The target is a glutathione-dependent peroxiredoxin from a Chloroflexota bacterium.

Target sequence: MPIAEGDTVPADASGTTMQDGKPSATTLAGLVAGKKAVVFGVPGAYTGTCTNQHLPSFAENQAALTEKGIDTVICMSTNDISVLDAWNAAHGAEHITMLADGNGDITRALDLGVDLSVVGMGFRTRRFAMFVDDGVVKALNVEESPATCGITSASGILERV

Starting minibinder sequence: SMTIEERAMQIIEEVFEAHGVRVTQEQKDMILDLFLGAYKAAHGIAPDDTNPEHLDEDAFRREFRDALEAAQAAR

The predicted pose of the binder on its target:
């Protein structure tokens, strides 16, 4: 069952962030503890919709998110931290925390994954955006088609913050 | 009326069927987004270009078939 509004984000599933230029193990629960957060997930860094629409929508809406009281914006995918860090820098999105779920543990705990091993693309995160308040999911938008970036864009999730 | 996305999806479905590979609609939609996006980048096609005439169908089919066959061989 996918994570639902009212649920607490997974406590034990871990990934990696870049801290002071070094990979650091972290959990989604740890990143959002005590904070109002927007967490968005993408099927992959450097891919078309993720690169041209989803990440830019959040990069360009930092002021609106801050005005609504969002303390942190987190982008997650099943890419490794090196790929996510490079992608973030290429788009000038350093204010967005990149959460590398390289082993898929967070995505699996959220139950928001798709297995693309049939074509050699591995386990991927569905396109989603969620508003989390002190670890509790207040809103979750998941795109019906992963090729579409509408309700999961920054403007889409801002309507629910 | 038919977009590059719709034509690319038809090709993906034909290749899956030709190889006897069953996939869900969600898998196909994500595969289309990821694979066509990579194709456009490699062939100098703008990400928002929907023109089906910009799809080299023989090349797209061959590239997707090669990826599928490689993934099957790696199991």
């Amino acid at each position: 069952m996918p994570i639902a509004e009212g649920d607490t984000v997974p406590a034990d599933a871990s990934g990696t962030t870049m801290q002071d230029g070094k990979p650091s193990a972290t959990t989604l629960a740890g990143l959002v503890a005590g904070k109002k957060a927007v967490v968005f997930g993408v099927p992959g860094a450097y891919t078309g919709t993720c690169t041209n629409q989803h990440l830019p929508s959040f990069a360009e809406n930092q002021a609106a998110l801050t005005e609504k009281g969002i303390d942190t914006v987190i982008c997650m995918s099943t890419n490794d931290i090196s790929v996510l860090d490079a992608w973030n820098a290429a788009h000038g999105a350093e204010h967005i925390t990149m959460l590398a779920d390289g082993n898929g543990d967070i995505t699996r705990a959220l139950d928001l994954g798709v297995d693309l091993s049939v074509v050699g693309m591995g386990f991927r995160t569905r396109r989603f955006a969620m508003f989390v308040d002190d670890g509790v999911v207040k809103a979750l938008n998941v795109e019906e088609s992963p090729a579409t970036c509408g309700i999961t864009s920054a403007s889409g999730i801002l309507e629910r913050v | 009326s038919m977009t590059i996305e719709e034509r690319a999806m038809q090709i993906i479905e034909e290749v899956f069927e030709a190889h006897g590979v069953r996939v869900t609609q969600e898998q196909k939609d994500m595969i289309l987004d990821l694979f066509l996006g990579a194709y456009k980048a490699a062939h100098g096609i703008a990400p928002d270009d929907t023109n089906p005439e910009h799809l080299d169908e023989d090349a797209f089919r061959r590239e997707f078939r090669d990826a599928l066959e490689a993934a099957q061989a790696a199991r």

Every structure here, and every gain, loss or tie, is estimated by computation rather than measured.

What happens in round 1, when the binder's Pro47, a loop residue resting against the target's Asn52, becomes Ala?

Prediction: Binding is expected to stay about the same. Alanine keeps the contact, so the proline ring seems dispensable. The starting design remains the parent sequence, on which new mutations are made.

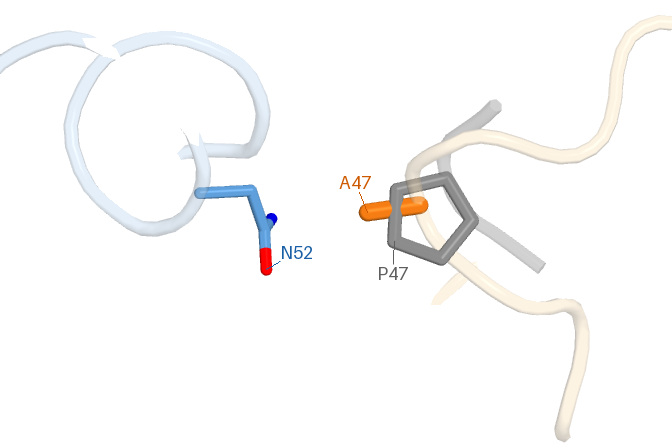
Pro47 to Ala near the target's Asn52, with the old side chain gray, the new one orange and target residues blue. Here and below, any dashes link polar atoms that lie close in one sampled model; some don't hold up in repeat predictions, and the text doesn't count them.

Round 2 changes Phe35, which lies in helix 2 against the target's Met121, to Arg. How does a charge fare here?

Prediction: The modelled interface is no better or worse, and Phe35 stays. Arginine still meets Met121, perhaps because its long hydrocarbon stem can stand in for the ring.

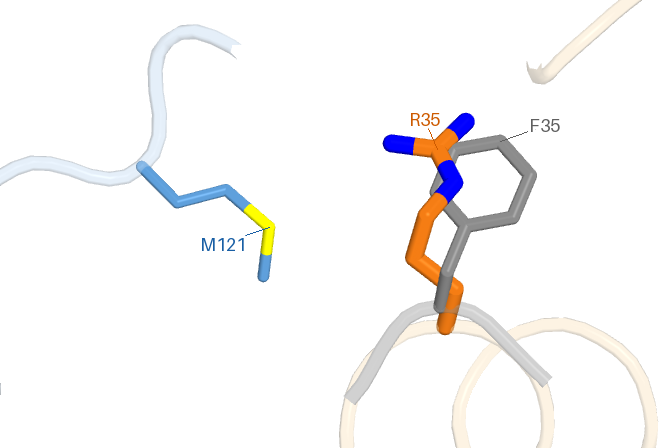
Phe35 to Arg beside the target's Met121.

What if round 3 changes Pro47 to Leu, next to the target's Asn52?

Prediction: Predicted binding is again essentially unchanged, and the mutation is dropped. Leucine only grazes the target's Gly48 and Asn52, while the binder's Arg75 gains a hydrogen bond to the target's Ser117. Position 47 appears to matter little.

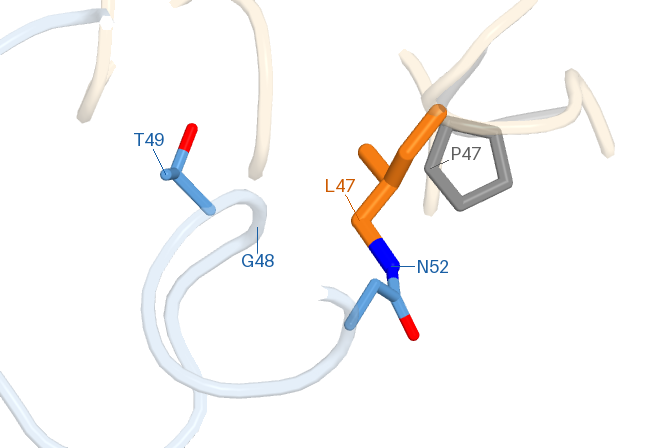
Pro47 to Leu with the target's Gly48, Thr49 and Asn52.

Ala71, in helix 3, touches the target's Val119. What does Ala71 to Pro do in round 4?

Prediction: The modelled interface deteriorates, so alanine stays. Proline merely brushes the target's Gly120, and the binder's Val23 loses the target's Val118. Lacking a backbone NH, proline may distort the helix.

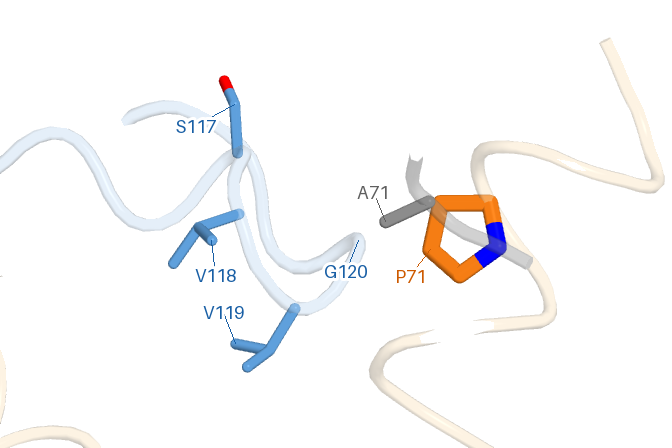
Ala71 to Pro beside target residues Ser117 to Gly120.

Round 5 combines Val21 to Trp, Met30 to Ile, Asp33 to His and Ala71 to Val. Val21, in a loop, skims the target's Val118, and Ala71 meets its Val119. In helix 2, Met30 lies among target residues including Pro43, Val114 and Leu116, while Asp33 hydrogen-bonds to the target's Thr49 and forms a salt bridge with its Arg127. What follows?

Prediction: The variant underperforms badly in silico and is discarded. It has no reliable modelled placement on the target, so contacts cannot explain the result.

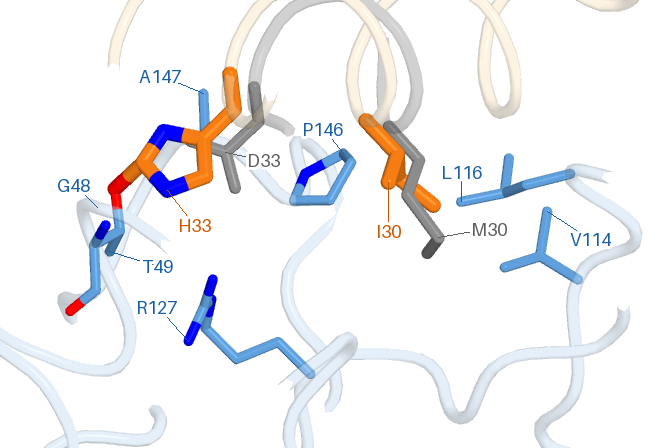
Met30 to Ile and Asp33 to His, with target residues including Thr49, Leu116 and Arg127.

Round 6 makes Glu26 to Leu and Leu34 to Phe, both in helix 2. Glu26 touches the target's Val114 and forms a salt bridge with its Arg126; Leu34 contacts its Thr47 and Met121. How does the pair do?

Prediction: It is predicted to strengthen binding and becomes the parent sequence. Leu26 gives up the salt bridge but lies against the target's Val114, Arg126 and Pro146. Phe34 keeps leucine's partners and adds Pro43, Leu116 and Arg124. Broader nonpolar packing probably helps, though neither mutation is tested alone.

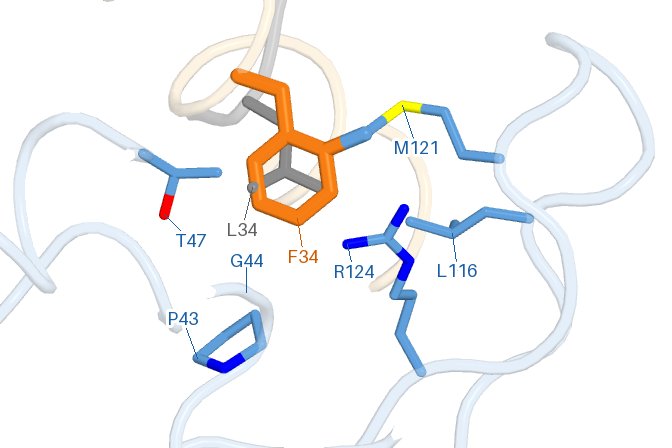
Leu34 to Phe among target residues including Pro43, Thr47, Leu116 and Met121.

What about round 7, with Val21 to Met, Leu26 to Met, Gln27 to Ile and Asp33 to Leu? On the target, Val21 skims Val118, Leu26 covers Val114, Arg126 and Pro146, Gln27 hydrogen-bonds to the Asp115 backbone, and Asp33 pairs with Thr49 and Arg127.

Prediction: Predicted binding is sharply reduced, and the parent sequence stands. Met21 adds nothing, Met26 loses the target's Arg126, and Leu33 trades polar bonds for contact with its Pro43 and Thr47. Ile27 cannot make glutamine's hydrogen bond, one plausible cost among several.

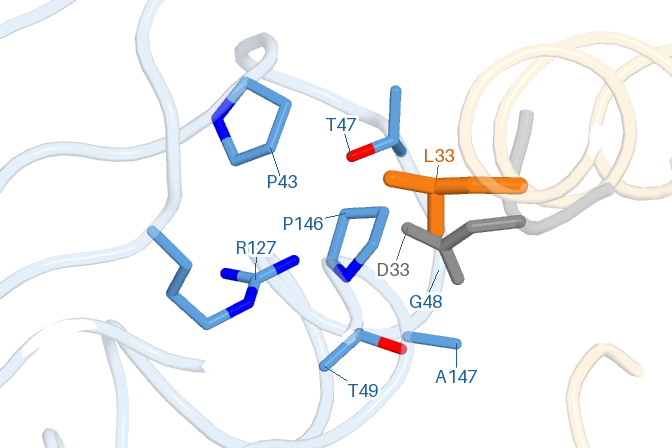
Asp33 to Leu near the target's Pro43, Thr47, Thr49 and Arg127.

Round 8 makes Asp33 to Phe alone, at the position bonded to the target's Thr49 and Arg127. How does a ring compare?

Prediction: The modelled interface improves, and Phe33 joins the parent sequence. The polar bonds vanish, but the ring spreads across the target's Pro43, Thr47, Thr49, Pro146 and Ala147. Burying these proline rings and methyl groups apparently outweighs the salt bridge.

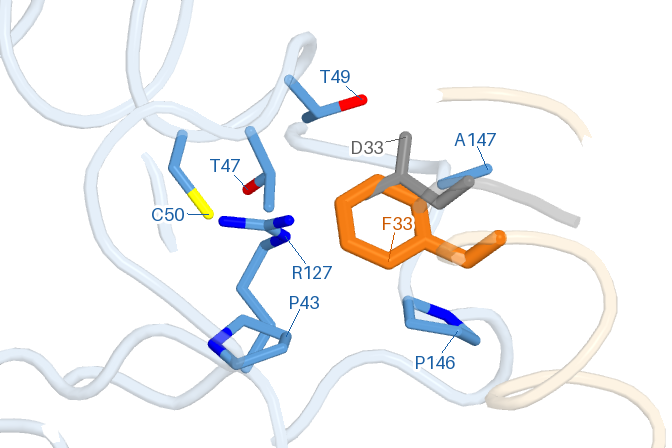
Asp33 to Phe among the target's Pro43, Thr47, Thr49, Pro146 and Ala147.

Gln10, in helix 1, has no lasting contact with the target. What comes of Gln10 to Leu in round 9?

Prediction: Predicted binding holds level, and Gln10 stays. Leucine does not engage the target either, which probably explains the tie.

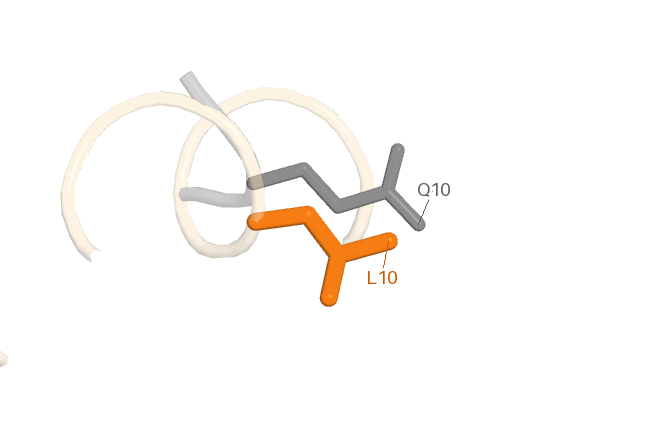
Gln10 to Leu, with no target residue close enough to draw.

In helix 3, Phe64 touches the target's Val119 and Leu68 its Val118. How does round 10 fare with Phe64 to Met and Leu68 to Ala?

Prediction: The pair is predicted to weaken binding and is set aside. Both new side chains barely reach their valines. Other binder residues pick up contacts there, so the cause may be subtler than lost coverage.

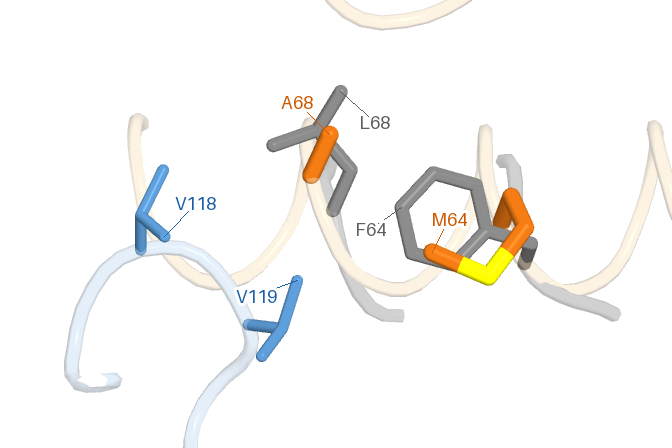
Phe64 to Met and Leu68 to Ala beside the target's Val118 and Val119.

Round 11 brings Gln27 to Val, Asp29 to Ser, Phe33 to Ile and Leu68 to Asn. On the target, these positions contact the Asp115 backbone, Pro146, the patch around Pro43 and Thr49, and Val118, respectively. What is the effect?

Prediction: The set is predicted to impair binding severely and is dropped. No trustworthy bound arrangement emerges, leaving the individual effects unknown.

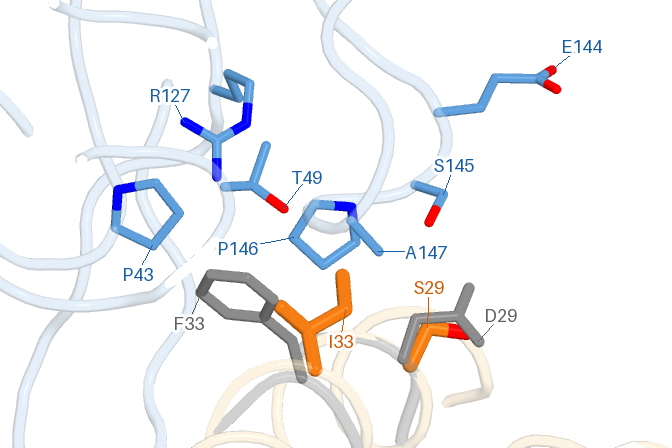
Phe33 to Ile and Asp29 to Ser, overlaid on the parent's pose near the target's Pro43, Thr49 and Pro146.

What happens in round 12, with Phe16 to Val, Leu26 to Ile, Pro47 to Leu and Ala71 to Asp? Phe16, in helix 1, and Ala71 both touch the target's Val119; Leu26 meets its Val114 and Arg126, and Pro47 grazes its Asn52.

Prediction: The modelled interface deteriorates markedly, so none is kept. Val16 and Leu47 make no stable contact, Ile26 loses the target's Val114, and Asp71 shifts to its Ser117 and Val118. Thinner packing and a charge beside a valine may both contribute.

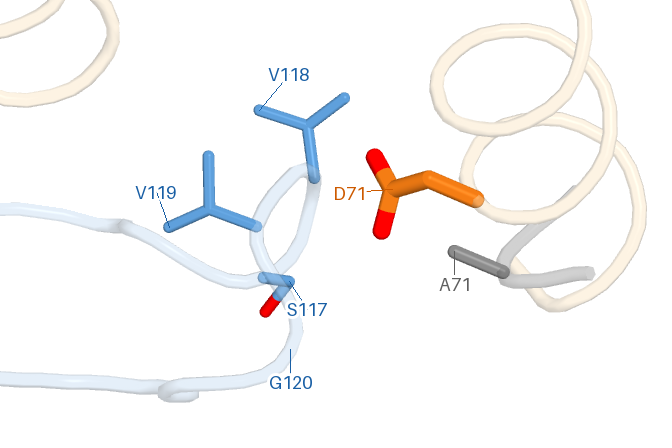
Ala71 to Asp beside the target's Ser117, Val118 and Val119.

Round 13 makes Phe16 to Ile, Leu26 to Val, Phe33 to Leu and Phe34 to Leu. On the target, Phe16 touches Val119, Leu26 meets Val114 and Arg126, and the adjacent rings share Pro43 and Thr47. How do smaller side chains compare?

Prediction: They underperform heavily in silico and are not retained. Ile16 loses the target's Val119, Val26 its Arg126, Leu33 its Thr47, Thr49 and Ala147, and Leu34 its Leu116. Being hydrophobic is apparently insufficient without the reach to cover these surfaces.

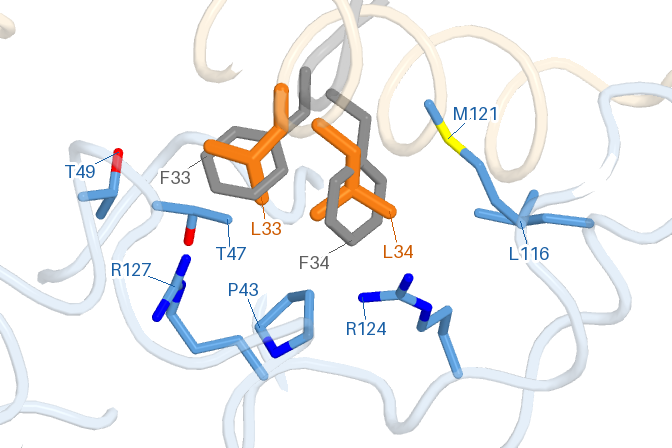
Phe33 to Leu and Phe34 to Leu near the target's Pro43, Thr47, Leu116 and Met121.

Phe16 and helix 2's Ile31 both contact the target's Val119, and Ile31 also meets its Leu116. What do Phe16 to Trp and Ile31 to Phe do in round 14?

Prediction: Predicted binding falls steeply, leaving the parent sequence in place. Both rings touch Val119, and Phe31 swaps Leu116 for Met121. But the binder's Phe35, Phe64 and Leu68 lose their hold on the target's valines, suggesting crowding.

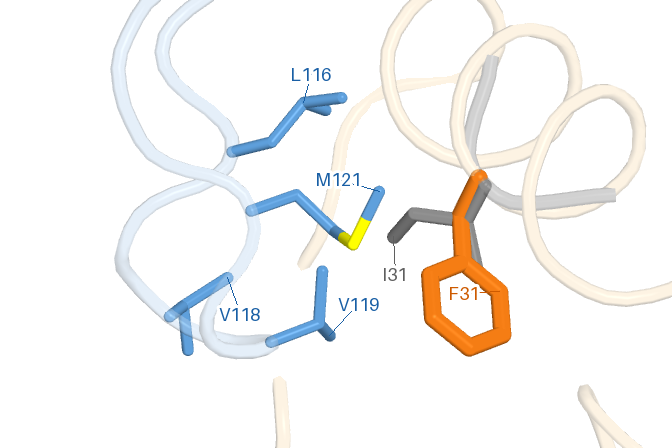
Ile31 to Phe near the target's Leu116, Val118, Val119 and Met121.

What about Ala71 to Tyr in round 15, beside the target's Val119?

Prediction: This is predicted to weaken binding, and Ala71 remains. Tyrosine touches the target's Val119 and Gly120, but the binder's Phe16 and Leu68 lose Val119 and Val118, respectively. The bulky ring may displace that packing.

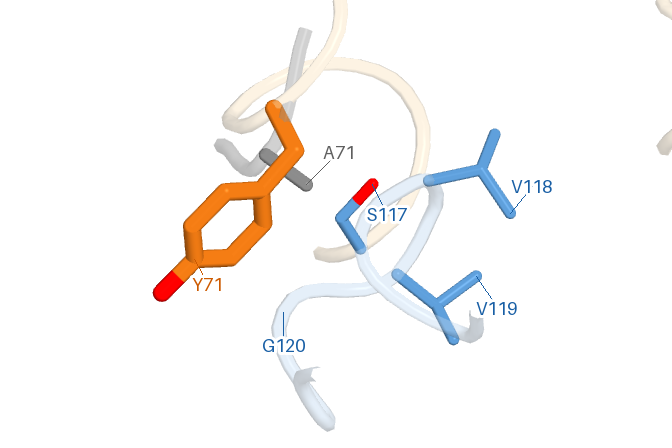
Ala71 to Tyr beside target residues Ser117 to Gly120.

Round 16 pairs Ile31 to Leu with Phe34 to Tyr. Ile31 contacts the target's Leu116 and Val119, and Phe34 its Pro43, Thr47, Leu116, Met121 and Arg124. What results?

Prediction: The variant falls far behind in silico and is rejected. Leu31 keeps isoleucine's partners, whereas Tyr34 retains only Thr47 and Met121. The hydroxyl may fit poorly here, although its effect is not isolated.

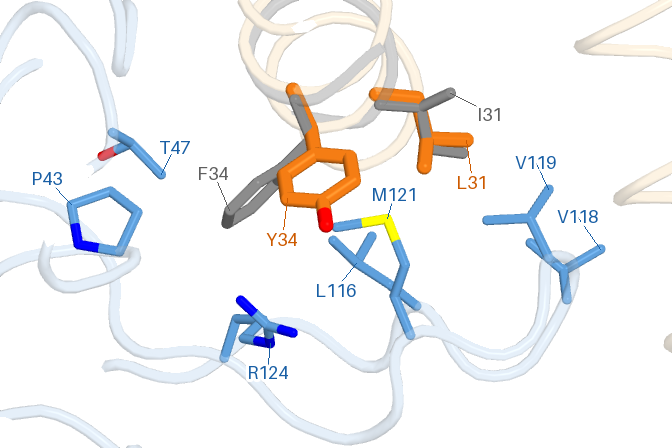
Ile31 to Leu and Phe34 to Tyr near the target's Pro43, Thr47, Leu116 and Met121.

Round 17 combines Met30 to Tyr, Gly37 to Asp, Pro52 to Ala and Phe64 to Ile. Met30 lies against the target's Pro43, Val114, Leu116 and Pro146, and Phe64 against its Val119. Gly37 (helix 2) and Pro52 (a loop) have no persistent partners. How does it fare?

Prediction: Predicted binding is improved, and the whole set is kept. Tyr30 preserves methionine's contacts, adds the target's Arg126 and hydrogen-bonds to its Arg127 backbone. Asp37 touches the target's Thr47 and hydrogen-bonds to its Gly48 backbone. Neither Ala52 nor Ile64 engages the target. The new hydrogen bonds are plausible contributors, but the credit cannot be divided.

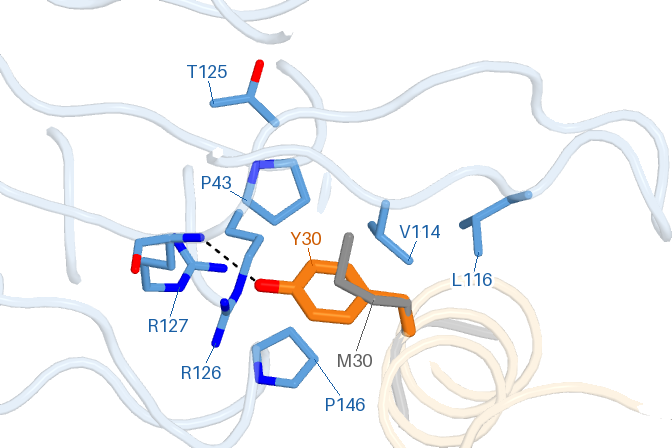
Met30 to Tyr among target residues including Pro43, Val114, Arg126 and Arg127.

This design, carrying the mutations from rounds 6, 8 and 17, is the best overall. It far outperforms the starting design in silico, with a confidently modelled interface.

Final sequence: SMTIEERAMQIIEEVFEAHGVRVTQLQKDYILFFFLDAYKAAHGIAPDDTNAEHLDEDAFRREIRDALEAAQAAR

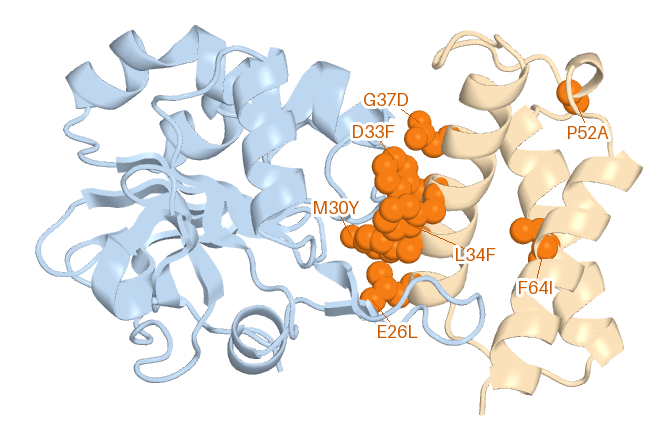
The final complex, with the target pale blue, the binder pale orange and the changed side chains as orange spheres.

For this target, the predictions favor an interface carried by binder helix 2, with broad aromatic packing. Phe33 covers the target's threonine- and proline-rich patch, Phe34 reaches from its Pro43 to Met121, and Leu26 lies along its Val114 and Arg126. Only Phe33's benefit is shown in isolation. The favored polar contacts go to the target's backbone, from Gln27, Tyr30 and Asp37, while the original salt bridges appear dispensable.

Around the target's Val118 and Val119, the predictions favor snug nonpolar packing from the binder's Phe16, Val23, Ile31, Ala67 and a small Ala71. Binder positions 10, 35 and 47 tolerate the substitutions tried alone. The models argue against proline or tyrosine at 71 and, less directly because the mutations came in groups, against shrinking 16, 26, 33 and 34, enlarging 16 and 31, or adding a hydroxyl at 34.